# Fitting a nanobody to a DUF5753 protein

The starting nanobody lies across a mostly helical surface of its target, a DUF5753 domain-containing protein from Actinomycetes.

Target sequence: MTTQPVHDGGALIPRPEKTFPALRAALAQVAPSRLAEMTTERDTVFTMATQSNSFGPIAMFQLKWATVIEIERFPDVARRLRAAEYAAQTLDHEDPAWRAAMDDIRQIMDGARAQVAGG

Starting nanobody: QVQLQESGGGLVQPGGSLRLSCAASGFIFELKWMYWVRQAPEKGLEWVSTITEDGYYIYYKESVKGRFTVSRDNAKNTLYLQMNSLKPEDAAQYYCATDSEKTFFSFLAYRGQGTQVTVSS

Here is the predicted structure of the unmutated complex.
Amino acid sequence: MTTQPVHDGGALIPRPEKTFPALRAALAQVAPSRLAEMTTERDTVFTMATQSNSFGPIAMFQLKWATVIEIERFPDVARRLRAAEYAAQTLDHEDPAWRAAMDDIRQIMDGARAQVAGG
Amino acid sequence: QVQLQESGGGLVQPGGSLRLSCAASGFIFELKWMYWVRQAPEKGLEWVSTITEDGYYIYYKESVKGRFTVSRDNAKNTLYLQMNSLKPEDAAQYYCATDSEKTFFSFLAYRGQGTQVTVSS
């Protein structure tokens, strides 16, 4: 079996290109409530890029939002992340379940980032 | 509360080296991207470097790439910046920083008081 990305099974949308229009269109489909956040962060990022004479802040913006969309385009993964975040916020840090939630957050974030960080 | 304390600044000659440290407390350090930023007199804050939670993705401002190395030790809640081949244009107050918990990628939400790097012949 050869599938273009094997992980696209069950995805709400294909993985977008990392351009702002493509990221914004994708975010509008999978997590529209975050559009205002993305727009505000874009303005901050362009200011920092200008002040720093560097494209680095733009690359980091792209990495962040591509990662968010990679998670949100798979509803089961997104639900798992939200459950882990809720547990991390509400459980006592001495509770072993708290460490398990933190590990889940890291695993989900690292996995999504790895999928989108390549060229 | 988020607390960040930079140290390791000083006076060096061009071509010299310094290692900055940033001690962090009051937040879950291992879940946060960390940044180095700097400010020279009469200039705005300038982004220098970013390192992800696990240290796997690292970004540098183009003019410092190859000369500066950022690292972190999550067991010690400490961020480092090794600065080699220092140039006069690197002279600035250096700050470590992180995002607020409500707004990823804010760059400037929390930073320490800074440590001064001076480069003079």

Numbering is sequential along each chain rather than by an antibody scheme, and residues are the nanobody's unless marked as the target's. In CDR1, I28 and L31 rest on target M102, while E30 forms salt bridges with target R99 and R106. In CDR2, E53 pairs with target R113. W33, T50, Y59 and framework W47 gather around target M60, and F107 in CDR3 meets target V45.

All structures and binding effects here are computed and would need confirming by experiment.

## The arginines and neighboring methionines

Q: How do I28T, E30D and T50S affect the starting design?

A: Predicted binding is weaker. T28 and S50 keep their methionine contacts, but the shorter D30 reaches only target R106, giving up target R99. That lost salt bridge may matter, though this trial cannot separate the changes.

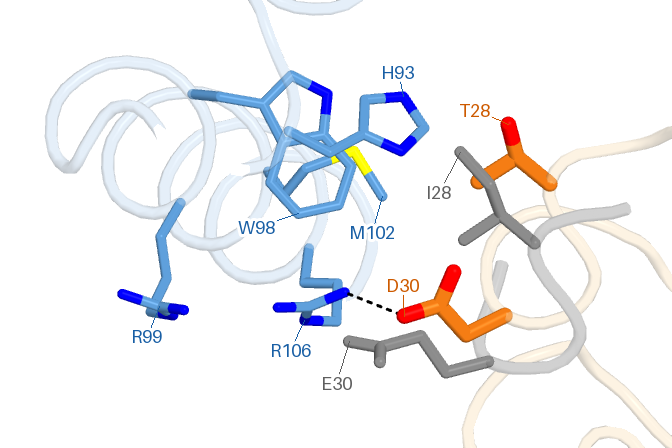
E30D and I28T near target R99, M102 and R106, with old side chains gray, new ones orange and target residues blue. Dashes in these pictures mark polar contacts in a single prediction; the text follows the consensus of the predictions, so the two can differ.

Q: What about W33I, Y35V and E53D?

A: Predicted affinity is much lower. W33 rests against target M60 and L63, whereas I33 only grazes the methionine and V35 loses touch with it. D53 still pairs with target R113 but sits near the acidic target D110. Lost packing and repulsion could both contribute.

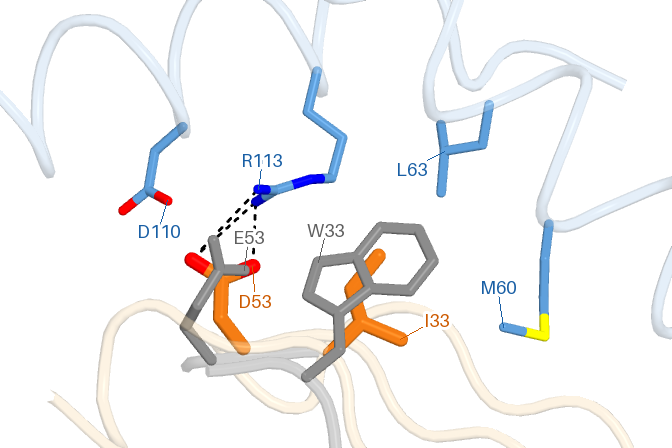
W33I and E53D with target M60, L63, D110 and R113.

Q: How do E30S, Y57Q and F104I fare?

A: They are predicted to destabilize the complex. Q57 hydrogen-bonds to target R113 and I104 finds target M109, but S30 forfeits the glutamate's salt bridges, and W33 and W47 lose contacts. The gains apparently fall short.

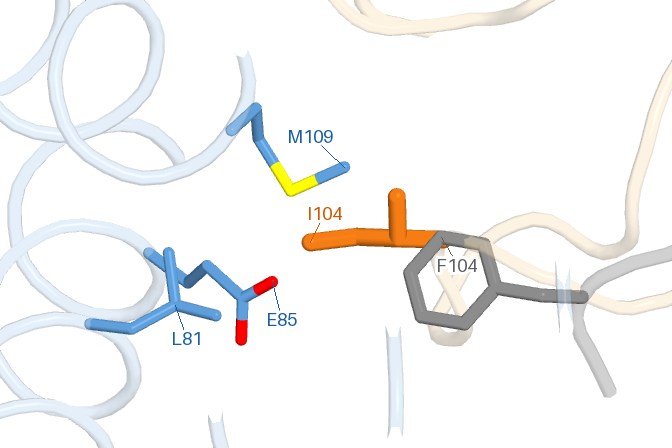
F104I near target L81, E85 and M109, with the old binder overlaid on the new pose.

Q: What does E53Q do alone?

A: The nanobody is less likely to bind, by the model. Glutamine is similar in size but neutral, and the salt bridge to target R113 disappears, suggesting that charge matters here.

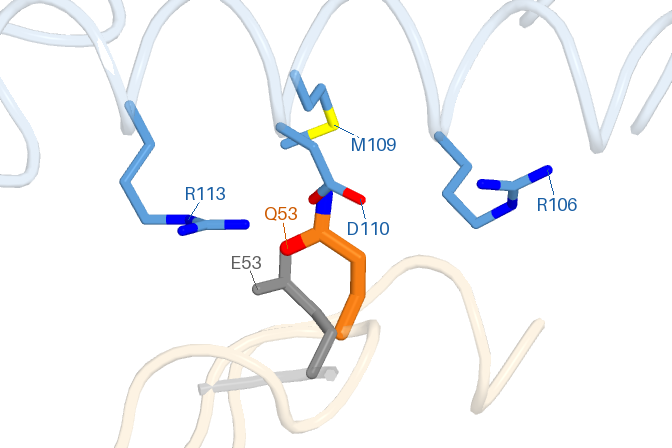
E53Q among target R106, M109, D110 and R113.

## CDR3 and CDR1

Q: What follows from F104Y?

A: Predicted affinity is about the same. The ring brushes target E41 before and target E37 after, so the added hydroxyl seems to have little to hold.

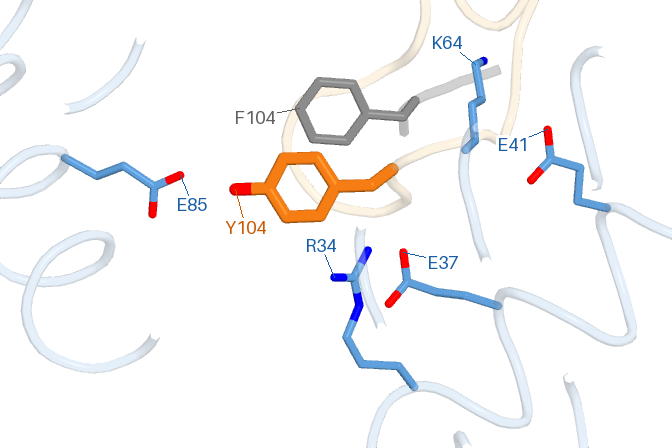
F104Y near target E37, E41 and K64.

Q: And from E30R?

A: Predicted binding is far weaker, and the nanobody cannot be placed reliably. A positive side chain replaces the acidic partner of target R99 and R106, probably turning attraction into repulsion.

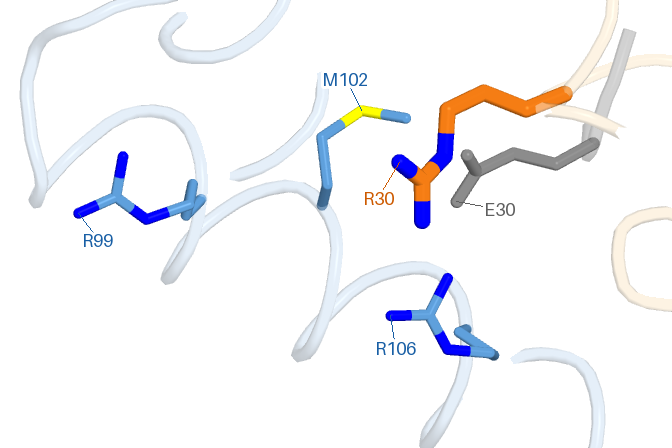
E30R beside target R99, M102 and R106.

Q: How does F107S compare?

A: Predicted binding is essentially unchanged. Serine gives up the ring's contact with target V45, which appears dispensable.

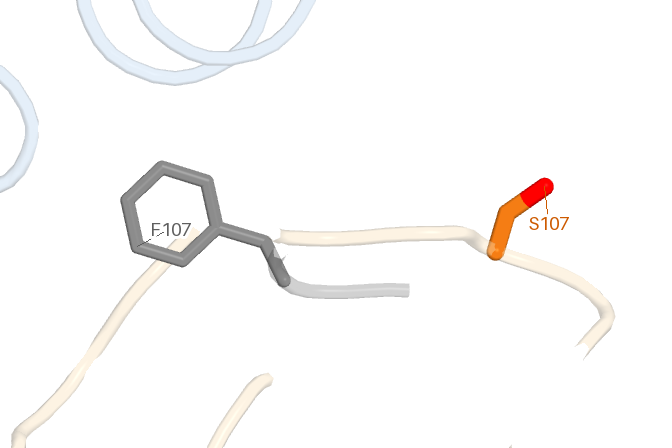
F107S, with the old binder overlaid on the new pose and no target residue close enough to draw.

Q: What does F105V do?

A: Predicted affinity holds level, leaving the starting design as the current lead. F105 has no steady partner, and valine only skims target E37 and E41. A new salt bridge from D99 to target K64 brings no evident net benefit.

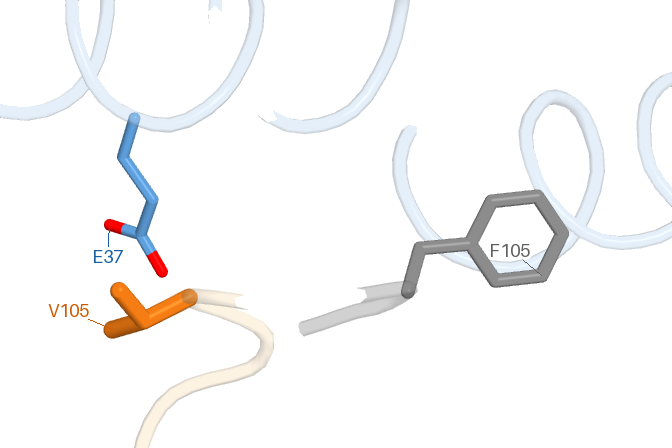
F105V near target E37, with the old binder overlaid on the new pose.

Q: What is the effect of I28N?

A: It is predicted to boost binding, and this variant becomes the current lead. Asparagine lies against target M102 as isoleucine does, while L31 gains contact with target R106. A smaller, polar residue may let the loop settle, though the contacts explain this only partly.

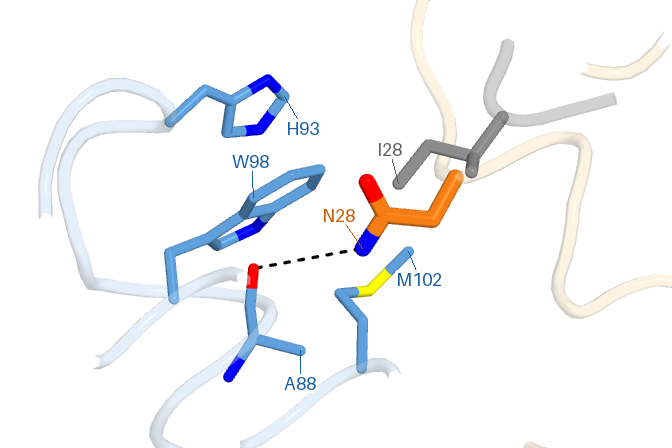
I28N beside target A88, H93, W98 and M102.

## Around target M60, M102 and R113

Q: With N28 in place, how does T50L fare?

A: Predicted affinity is lower. Either residue touches target M60, but L31 loses target R106 and W47 loses target S54. The bulkier leucine may nudge the nanobody out of position.

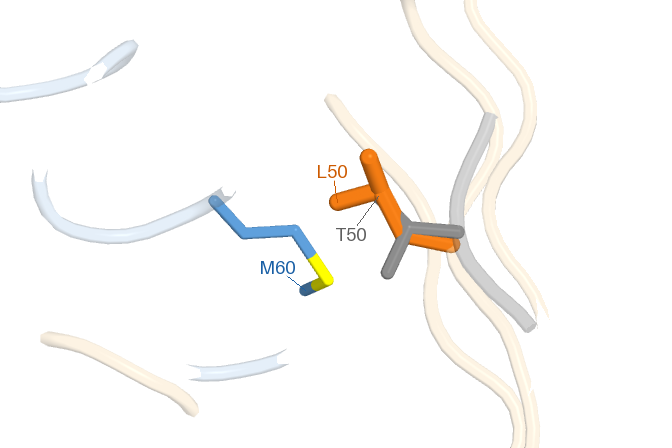
T50L against target M60.

Q: What about L31M, F104H and S106T?

A: Together they are predicted to diminish binding. M31 keeps target M102 and I105 but loses target R106, the light contacts at 104 and 106 in CDR3 vanish, and D54 stops pairing with target R113. No single change can be blamed.

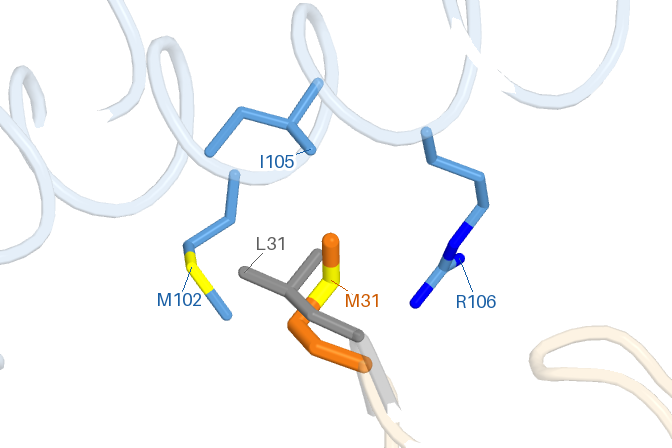
L31M with target M102, I105 and R106.

Q: What does T52Q do?

A: The nanobody is about as likely to bind, by the model. Both side chains lean on target R113. K61 gains contact with target S52 while Y35 and W47 shed contacts, and the change is not kept.

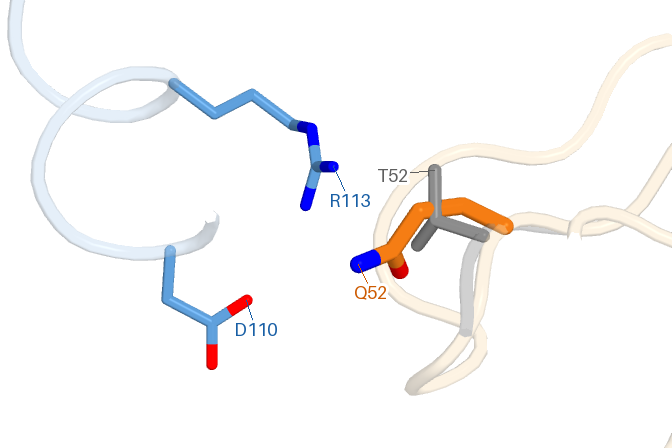
T52Q near target D110 and R113.

Q: How do T52G, K102G and T103G compare?

A: Predicted binding is stronger, and all three join N28 in the current lead. G52 lets go of target R113, but the previously idle CDR3 positions approach the surface: G102 makes a backbone hydrogen bond to target R34, and G103 makes light contact. D54 replaces E30 as the salt-bridge partner of target R106. Glycine's small size and backbone freedom may permit a closer fit, though the credit cannot be divided.

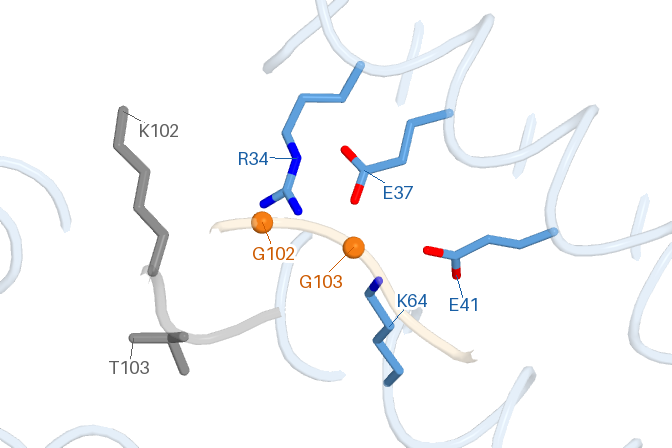
T103G and K102G near target R34, E37, E41 and K64, with the old binder overlaid on the new pose.

Q: What follows from D54E, Y59V and G102Y?

A: They are predicted to destabilize the complex greatly. E54 keeps the salt bridge to target R106, but V59 loses target G56 and Y102 loses the hydrogen bond to target R34. N28, L31 and W33 also shed contacts, suggesting a widespread disturbance.

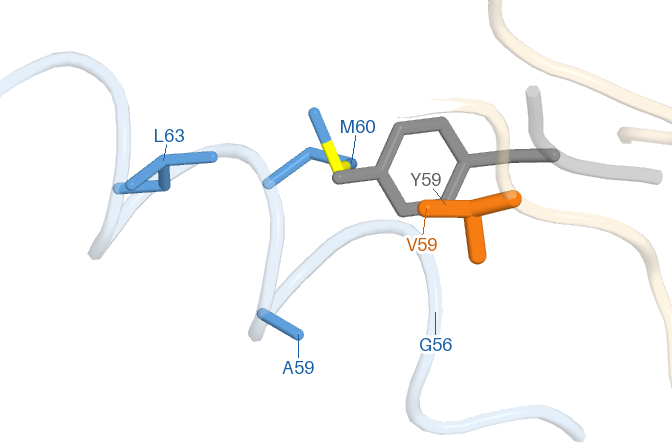
Y59V beside target G56, A59, M60 and L63.

Q: And from Y59F, F104V and F105I?

A: Predicted binding is weaker. In the current lead, F105 now spreads over target T44, V45, M48, P57 and M60, while isoleucine reaches only the last two. V104 loses target M60 and a backbone hydrogen bond to target E41, and F59 loses target G56. Reduced coverage of this largely nonpolar patch is a plausible cause.

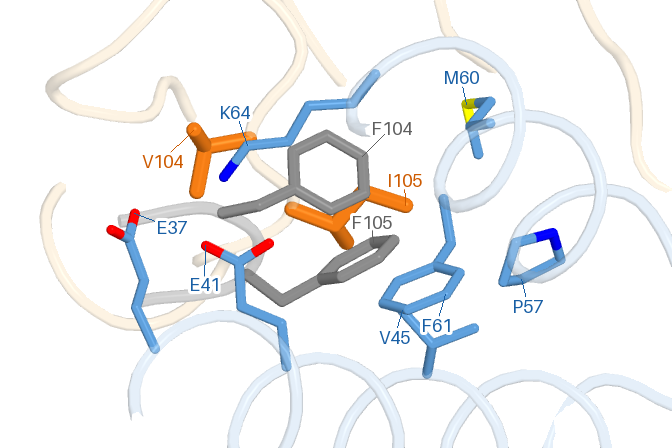
F105I and F104V with target E41, V45, P57, M60 and K64.

## The CDR2 and CDR1 side

Q: What does E53W do?

A: Predicted affinity is far lower. Tryptophan lies against target R106, M109 and D110, hydrogen-bonding to the last, but cannot form the salt bridge to target R113. The pose shifts and W33 leaves target M60 and L63, so bulk probably compounds the loss of charge.

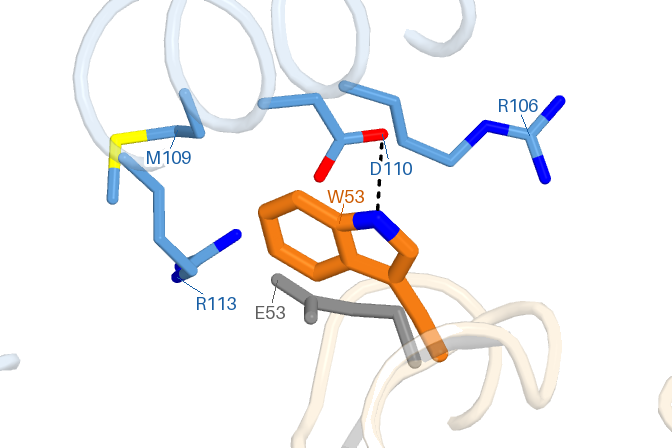
E53W among target R106, M109, D110 and R113.

Q: How does N28R fare?

A: By the model, this variant is much less likely to bind, and its placement is uncertain. In the current lead, N28 touches target M102 and hydrogen-bonds to the backbone of target A88. Arginine may be too long, or be repelled by target R99.

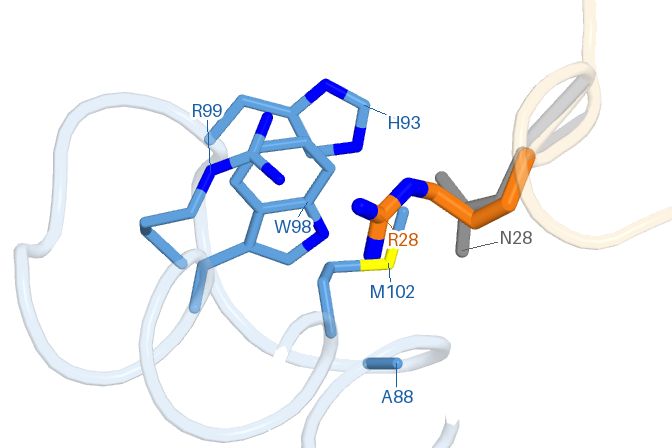
N28R near target A88, R99 and M102, with the variant overlaid on the earlier pose.

Q: What about Y56R?

A: Predicted binding hardly moves, and Y56 stays. Neither side chain engages the target steadily, which may be why a positive charge is tolerated here.

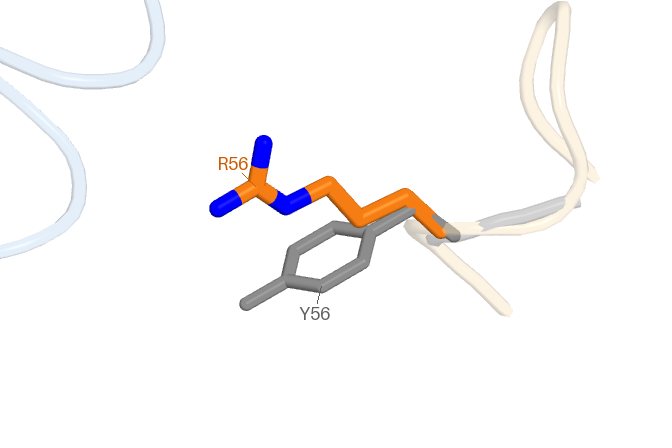
Y56R, with no target residue close enough to draw.

Q: What is the effect of L31N?

A: It is predicted to diminish binding sharply, leaving no dependable pose. Leucine nestles against target M102, I105 and R106, and a polar amide probably suits that mostly greasy contact poorly.

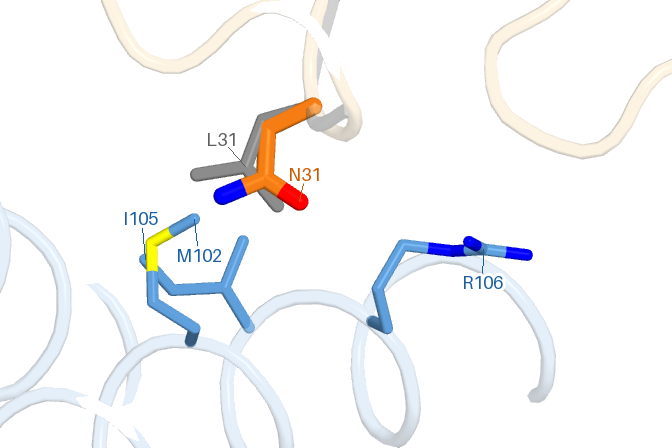
L31N near target M102, I105 and R106, with the variant overlaid on the earlier pose.

## The whole interface

The best design carries I28N, T52G, K102G and T103G. Its predicted binding is far stronger than the starting design's, and its interface is modelled with confidence.

Final nanobody: QVQLQESGGGLVQPGGSLRLSCAASGFNFELKWMYWVRQAPEKGLEWVSTIGEDGYYIYYKESVKGRFTVSRDNAKNTLYLQMNSLKPEDAAQYYCATDSEGGFFSFLAYRGQGTQVTVSS

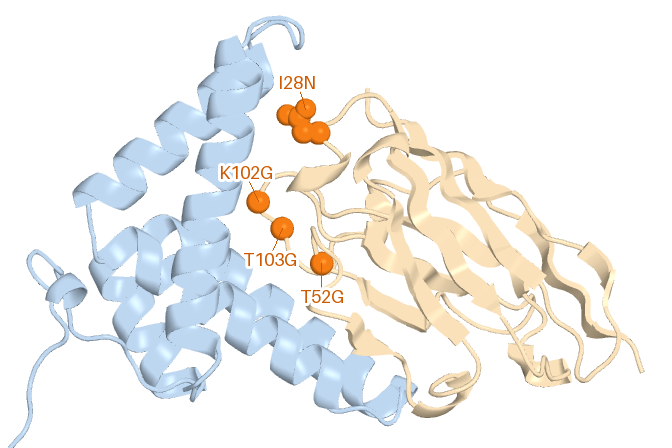
The final complex, with the target pale blue, the binder pale orange and side chains that differ from the start as orange spheres.

Around target M102, the predictions favor a small polar asparagine at binder position 28 and a nonpolar leucine at 31. They favor acids facing the arginines, especially E30 opposite target R99 and E53 opposite target R113, while D54 pairs with target R106.

Around target M60, they favor broad aromatic coverage from W33, Y59, F104 and F105, with a compact T50 alongside. The evidence for those rings comes from combined changes, and single changes at 104 and 105 are neutral in the starting design. W47 also covers this patch but is untested. Glycines at binder positions 52, 102 and 103 are favored as a set, while 56 and 107 tolerate the changes tried.

The predictions argue against arginine at binder position 28 or 30, a polar residue at 31, extra bulk at 50, and a neutral or oversized side chain at 53.